Student: Which surface of the type 1 fimbria pilin from Enterobacterales does this 88-residue minibinder cover?

The target is: MRSVARMSTLLSLALLAISPLQAADNMSFRGTLIEPPPCLVNNGTNIDVPFDKIGVNTVDGINHRQQINYVLNCTAGPAWSMVLTLIGPAASYERATLQTNVANLGIKIYQNGQPFELSTPIAIDPQNPPLLEAVPVKKLGTELVEGMFEVTATLRADYQ

The starting binder is: MSDPPQGLRIEVKSPSFILQAYDEEGNLYRASFFRKADGSLVLELEILDEDGNWVYLEHADVDVSKDNLEQVERKVEEVYKKAMKKLQ

The two are predicted to dock like this:
């Protein structure tokens, strides 16, 4: 059934090779209601990761690394059913990095030692949640203004 | 309330319930419902793209009950139509 694939290559990929039976329903947004297994990130409480004043010459993506301490209380289920997604203001100069209120200063996020790309879900085992870490980074070739900084992001736990 | 923290603050959320559905063109949509601290719900609507990633379309504050599926479906359709109008 390869002829179907060629029609979708341009625009209507979506429905591609996987067009569901519901494609003909034109009047209602009929669907499947899903109540995901309960999964509570940090008891519903914001996670605060404090940083002291940053010495401008010490920002190198290594110094001032902080663990992001959180707990995950989720009902047991298939290990691959839960994802975490980190959402926040992206820094244009470094992957997996949140742009702070200070020009050229970002906070790079790691999950189990790998970059935690923004807006990109990662599959997790809720019984073995990933180690999350944050580290300041600087846009290469720039100077930082000494001082304190702020940035806010959202960590979403989801059923995939 | 206390002052904002210095450094990084991570707000947390997870959906209370989800409606997955297909539109007339067969695109898979997902409406996730998040409970806010005041007990109200926010609906976030996303479409699945060709790479398997959920892409944001729209959000809205809503007052629905998961036990009333027709109400949920009507609200999701309303928000979907609003999102599609913006893309014209």
């Amino acid at each position: 059934m390869r002829s179907v694939a060629r029609m979708s290559t341009l625009l209507s990929l979506a429905l591609l090779a996987i067009s569901p039976l519901q494609a003909a329903d034109n009047m209602s947004f009929r669907g499947t209601l899903i109540e995901p297994p309960p999964c509570l990130v940090n008891n519903g409480t914001n996670i605060d990761v404090p940083f002291d004043k940053i010495g401008v010459n010490t920002v190198d993506g290594i110094n001032h690394r902080q663990q992001i301490n959180y707990v995950l209380n989720c009902t047991a289920g298939p290990a691959w059913s839960m994802v975490l997604t980190l959402i926040g203001p992206a820094a244009s100069y470094e992957r997996a990095t949140l742009q702070t209120n200070v020009a050229n200063l970002g906070i790079k996020i790691y999950q189990n030692g790998q970059p935690f790309e923004l807006s990109t879900p990662i599959a997790i085992d809720p019984q073995n949640p990933p180690l999350l870490e944050a580290v300041p980074v600087k846009k290469l070739g720039t100077e930082l203004v000494e001082g304190m900084f702020e940035v806010t992001a959202t960590l979403r736990a989801d059923y995939q | 309330m206390s002052d904002p923290p210095q450094g990084l603050r991570i707000e947390v959320k997870s959906p209370s319930f989800i409606l997955q559905a297909y539109d007339e063109e067969g695109n898979l949509y997902r409406a996730s419902f998040f409970r806010k601290a005041d007990g109200s719900l926010v609906l976030e609507l996303e479409i699945l793209d060709e790479d398997g990633n959920w892409v944001y379309l729209e959000h809205a504050d809503v007052d629905v009950s998961k036990d009333n599926l027709e109400q949920v479906e009507r609200k999701v359709e309303e928000v979907y139509k609003k999102a599609m109008k913006k893309l014209q």

Tutor: The binder's first strand pairs with target strands around Ile47 to Val49 and Val151 to Ala157, then continues along the stretch from Ile34 back to Phe29. Its second and third strands face target Arg156. All structures and outcomes here are computed, and none is confirmed by experiment.

Student: Binder Ala21 rests against target Phe29. Does the replacement A21F damage binding?

Tutor: It doesn't; predicted binding improves, and this candidate becomes the working design. Phe21 meets the same target ring, probably covering more of it than a methyl group can.

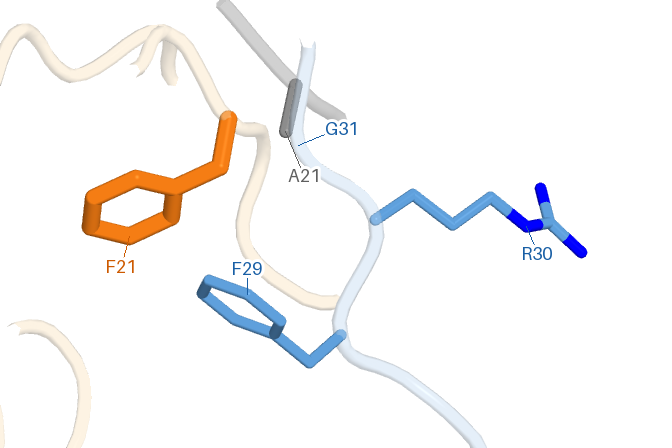
A21F beside target Phe29, Arg30 and Gly31, with the old side chain gray, the new one orange and target residues blue. Dashes in these pictures mark polar contacts in a single prediction; the text follows the consensus of the predictions, so the two can differ.

Student: Binder Met1 lies in a loop with no lasting target contact. Does M1D improve affinity?

Tutor: No, predicted affinity is steady. Aspartate finds no partner either, so Met1 stays.

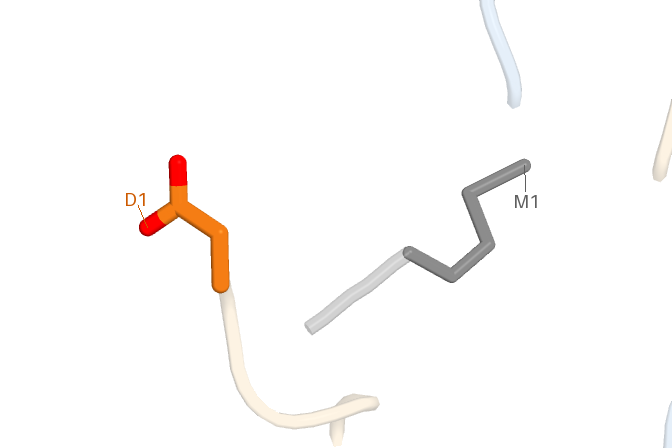
M1D, with the old binder laid onto the new pose and no target residue near enough to draw.

Student: In the first strand, binder Gln20 pairs its backbone with target Thr32 and touches Ile34. Which way does Q20F shift affinity?

Tutor: Downward; affinity is expected to drop sharply. Phenylalanine keeps both interactions, so the contacts don't explain the loss.

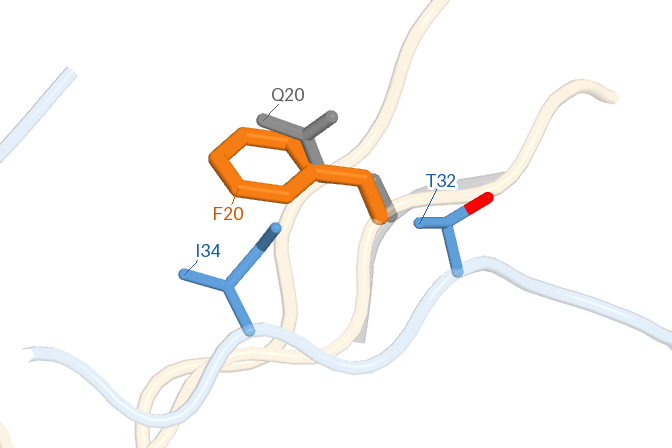
Q20F with target Thr32 and Ile34.

Student: Binder Leu19 lies along target Gly31, Thr32 and Leu33. What does L19Q do to binding strength?

Tutor: Modelled binding strength decreases. Glutamine hydrogen-bonds to the backbone of target Phe29 but gives up leucine's packing, which that bond apparently cannot replace.

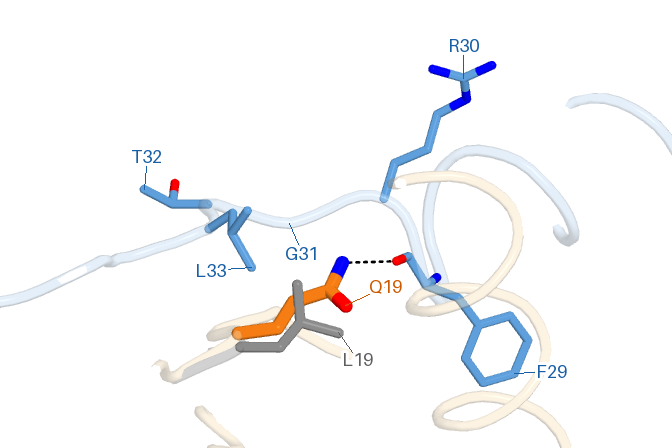
L19Q along target Phe29 through Leu33.

Student: Binder Val12, in the first strand, sits among target Val41, Gly44 and Ile47. I claim V12H beats the working design. Agree or disagree?

Tutor: Disagree; it is predicted to bind worse. Histidine touches target Leu40 and Val41 and bonds to the latter's backbone, but leaves Gly44 and Ile47. A compact, nonpolar side chain seems to fit better.

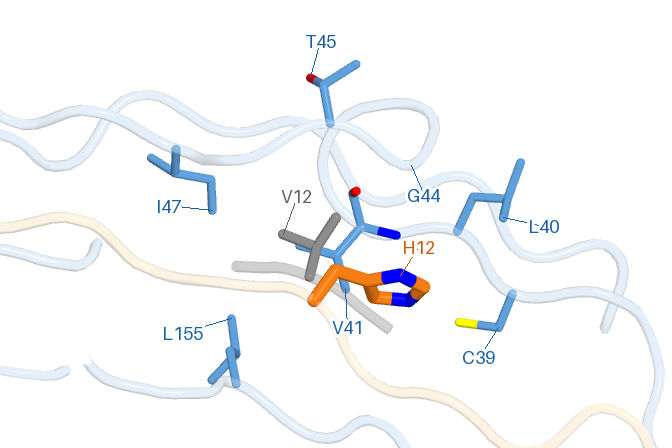
V12H among target Leu40, Val41, Gly44 and Ile47.

Student: Binder Glu44, on the third strand, only grazes target Arg156 in the working design. Is E44R better, worse or a tie?

Tutor: Far worse, by prediction. It puts a positive charge beside target Arg156, which also loses its hydrogen bond from binder Ser32. Repulsion is the likely cause.

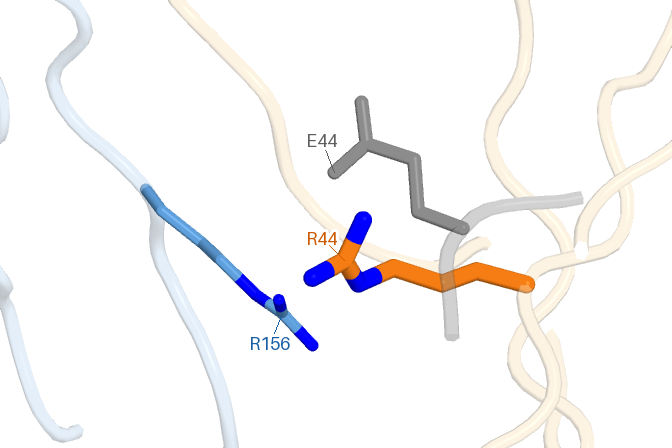
E44R with target Arg156.

Student: Binder Phe21 leans on target Phe29. Does F21Q damage binding?

Tutor: It does; computed binding suffers badly. Glutamine touches target Gly31 instead. Together with the alanine comparison, this suggests that broad nonpolar contact with target Phe29 matters, and Phe21 stays.

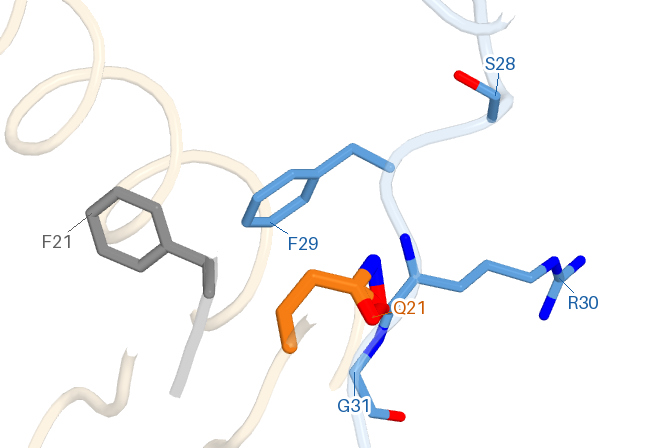
F21Q near target Ser28 through Gly31.

Student: Binder Leu19 still covers target Gly31 through Leu33. Can you tell me whether L19Y improves affinity?

Tutor: Yes, predicted affinity improves, and Tyr19 joins Phe21 in the working design. It lies against target Gly31 and Thr32 and hydrogen-bonds to the Gly31 backbone. Unlike glutamine, it offers packing and a polar bond together, which may explain the gain.

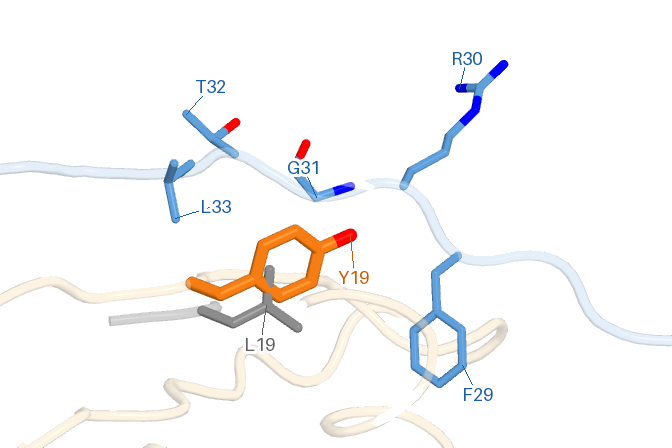
L19Y along target Phe29 through Leu33.

Student: With binder Tyr19 now against target Gly31 and Thr32, predict which way Y19T moves affinity.

Tutor: Steeply downward, in the prediction. Threonine touches target Leu33 and bonds to its backbone. The pose shifts, and binder Ile18 changes backbone partner from target Ile34 to Glu35. A large side chain at position 19 may help hold the strand in register.

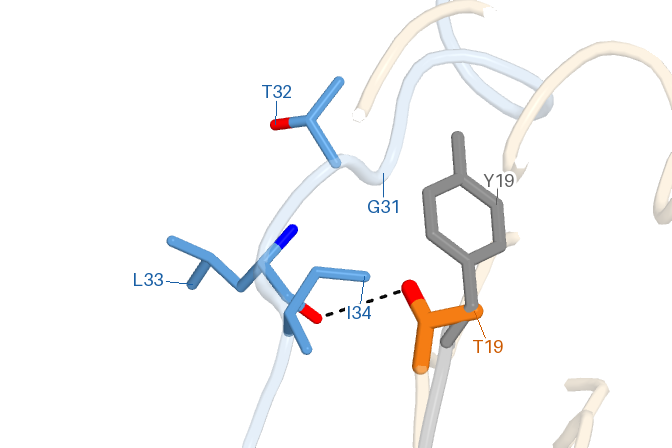
Y19T near target Gly31 through Ile34, with the old binder laid onto the new pose.

Student: Binder Leu8, in the first strand, pairs with target Val49 and nestles against it and Val151. What is the impact of L8R?

Tutor: Predicted binding strength decreases greatly. Arginine keeps the pairing, reaches target Phe51 and Phe149, and bonds to the Phe51 backbone. Burying a charge among these hydrophobic residues probably costs more than the new contacts return.

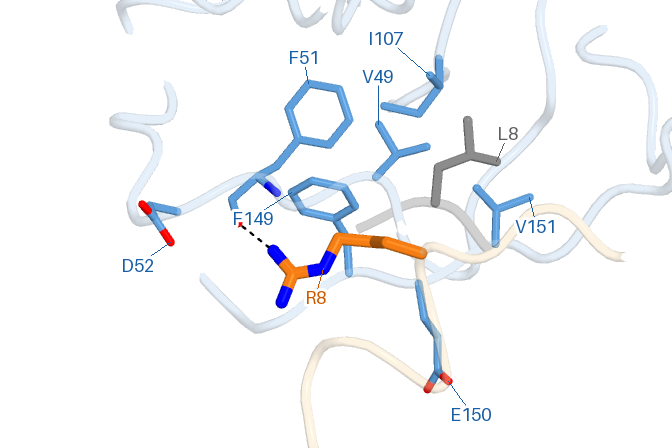
L8R among target Val49, Phe51, Phe149 and Val151.

Student: Binder Gln6 touches target Met148 from a loop. Suppose I say Q6D binds better than the working design. Do you agree?

Tutor: I disagree; it is modelled as about equal and isn't kept. Aspartate still touches target Met148, and the like charge of target Glu150 nearby seems to cost little.

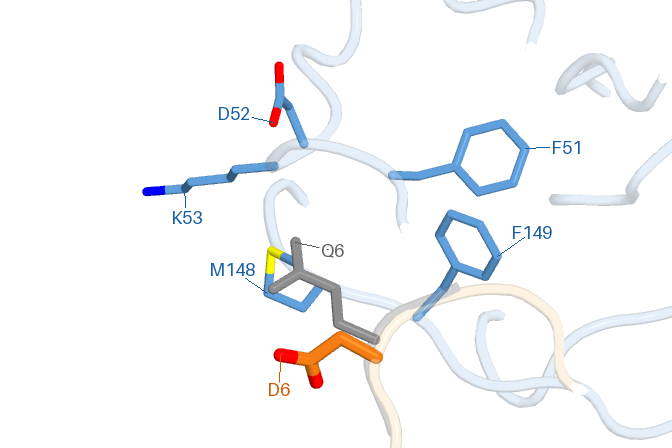
Q6D near target Phe51, Lys53 and Met148.

Student: Binder Glu11 touches target Thr152 and pairs with Ala153 and Leu155. Tag E11K as better, worse or a tie.

Tutor: A predicted tie, so Glu11 stays. Lysine makes the same contacts. The hydrogen bonds come from the backbone, which probably explains why reversing the charge matters so little.

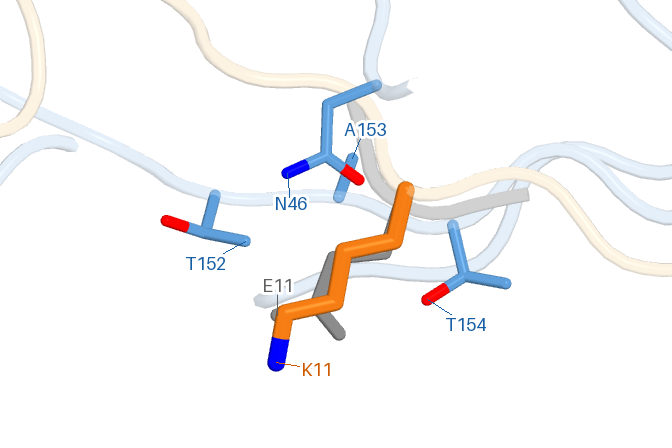
E11K with target Asn46 and Thr152 through Thr154.

Student: In the current working design, binder Glu44 forms a salt bridge with target Arg156. Does E44Y harm binding?

Tutor: It doesn't; computed binding improves, and Tyr44 is carried forward. Tyrosine only brushes target Arg156, so its own contacts don't explain the gain. The benefit may be indirect: binder Arg30 no longer crowds that like charge, and binder Glu11 and Val12 gain contacts around target Thr45 and Asn46.

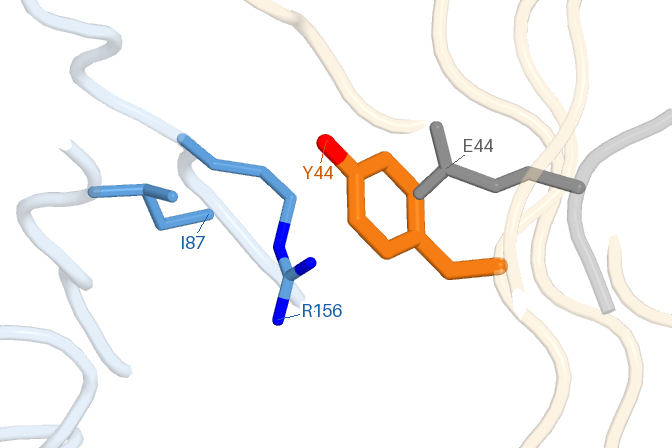
E44Y with target Ile87 and Arg156.

Student: Binder Arg30, on the second strand, skims target Asp158, Tyr159 and Gln160. Does R30H raise affinity?

Tutor: No, expected affinity holds steady, and Arg30 stays. Histidine makes no consistent target contact, suggesting that those light touches contribute little.

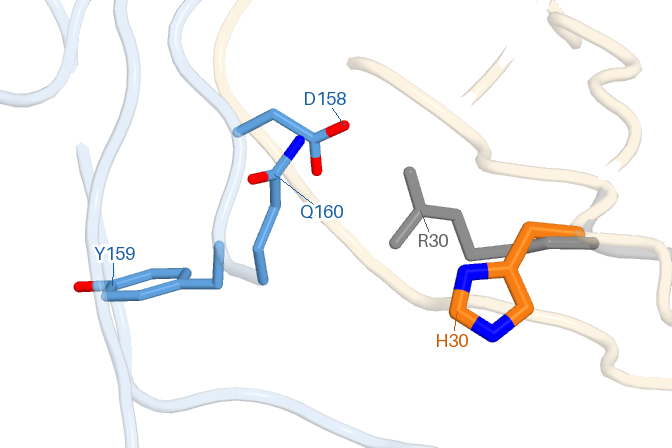
R30H near target Asp158, Tyr159 and Gln160.

Student: On that same strand, binder Phe34 rests on target Arg156 and Asp158. In which direction does F34Q move affinity?

Tutor: Neither; predicted affinity is about unchanged, and Phe34 stays. Glutamine hydrogen-bonds to target Asp158 and the Ala157 backbone, so polar bonds may make up for the lost packing.

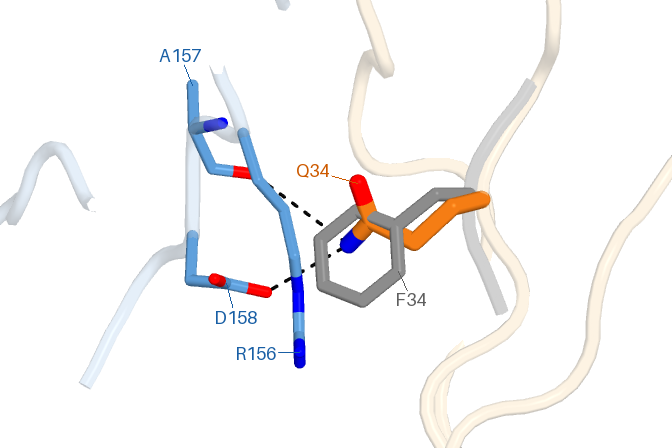
F34Q with target Arg156, Ala157 and Asp158.

Student: Binder Gln6 still meets target Met148. How does Q6F affect binding strength?

Tutor: Modelled binding strength is essentially unaffected, so Gln6 remains. The ring touches the same methionine. Since aspartate also ties, this loop position seems tolerant.

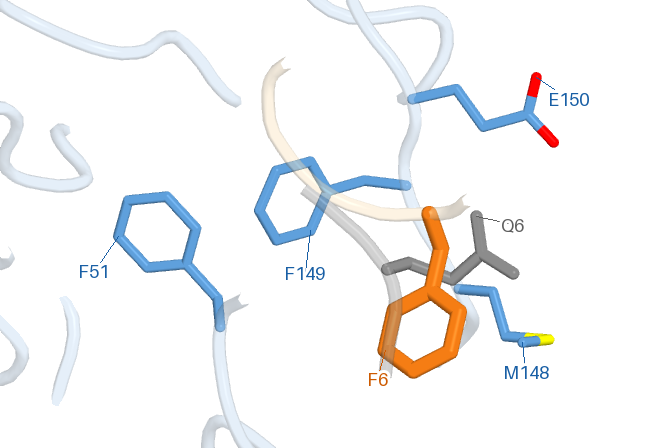
Q6F near target Phe51, Met148, Phe149 and Glu150.

Student: Binder Leu8 sits against target Val49 and Val151. My claim is that L8F outdoes the working design. Agree or disagree?

Tutor: Disagree; the predictions are about equal, and Leu8 stays. Phenylalanine keeps those contacts and adds target Phe51, Leu98, Ile107, Ile109 and Ala134. Given the arginine result, being hydrophobic appears to matter more here than reaching further.

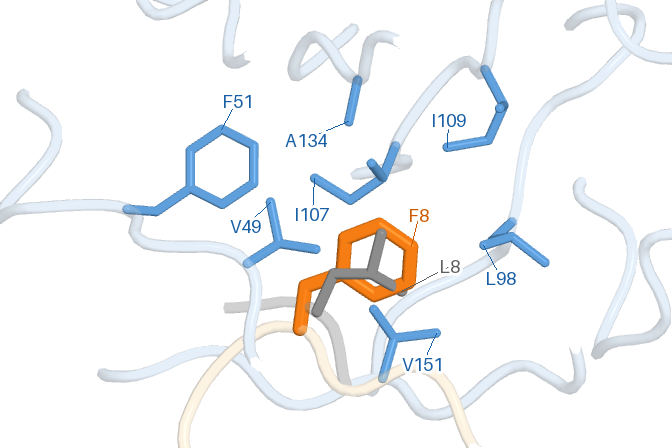
L8F among target Val49, Phe51, Leu98, Ile107, Ile109, Ala134 and Val151.

Student: Binder Pro5, in a loop, has no persistent target contact in the working design. Is P5I better, worse or a tie?

Tutor: A computed tie, so it isn't adopted. Isoleucine reaches target Asp48, but a nonpolar touch on a charged residue probably offers little.

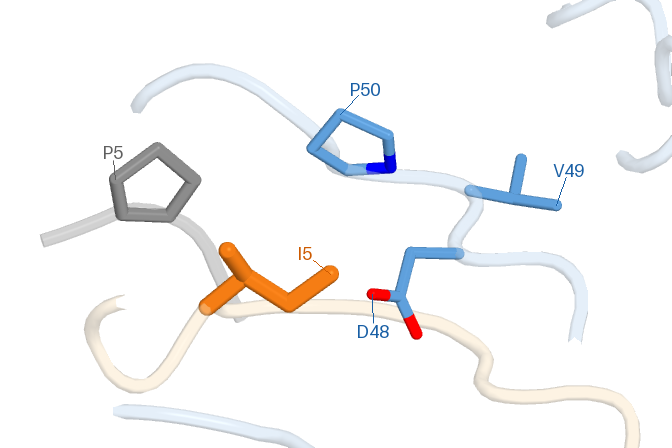
P5I near target Asp48, Val49 and Pro50, with the old binder laid onto the new pose.

Student: Which candidate ranks best overall?

Tutor: The one carrying A21F, L19Y and E44Y. It is predicted to bind far better than the start, and its interface is modelled with confidence.

Its sequence is: MSDPPQGLRIEVKSPSFIYQFYDEEGNLYRASFFRKADGSLVLYLEILDEDGNWVYLEHADVDVSKDNLEQVERKVEEVYKKAMKKLQ

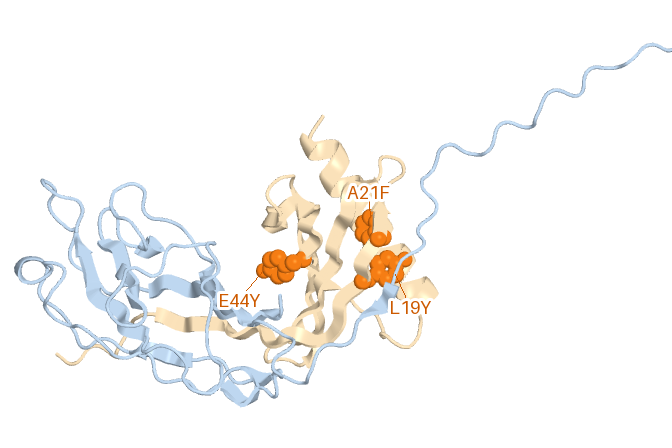
The whole final complex, with the target pale blue, the binder pale orange and side chains that differ from the start as orange spheres.

Student: What does this target want from a binder?

Tutor: The predictions favor a long strand that pairs with the target's backbone and sets nonpolar side chains against it. Binder position 8 takes leucine or phenylalanine, and position 12 prefers valine to histidine. Binder Ile10, between them, meets target Ile47, Ile68 and Leu155, though no candidate varies it. Further along, aromatic rings do best: tyrosine at 19 over target Gly31 and Thr32, and phenylalanine at 21 against target Phe29. Near target Arg156, tyrosine at 44 outranks glutamate despite the lost salt bridge.

The predictions disfavor arginine at binder position 8 or 44, glutamine at 19 or 21, threonine at 19, and phenylalanine in place of Gln20. Binder positions 1, 5, 6, 11, 30 and 34 tolerate the replacements tried but gain nothing clear from them.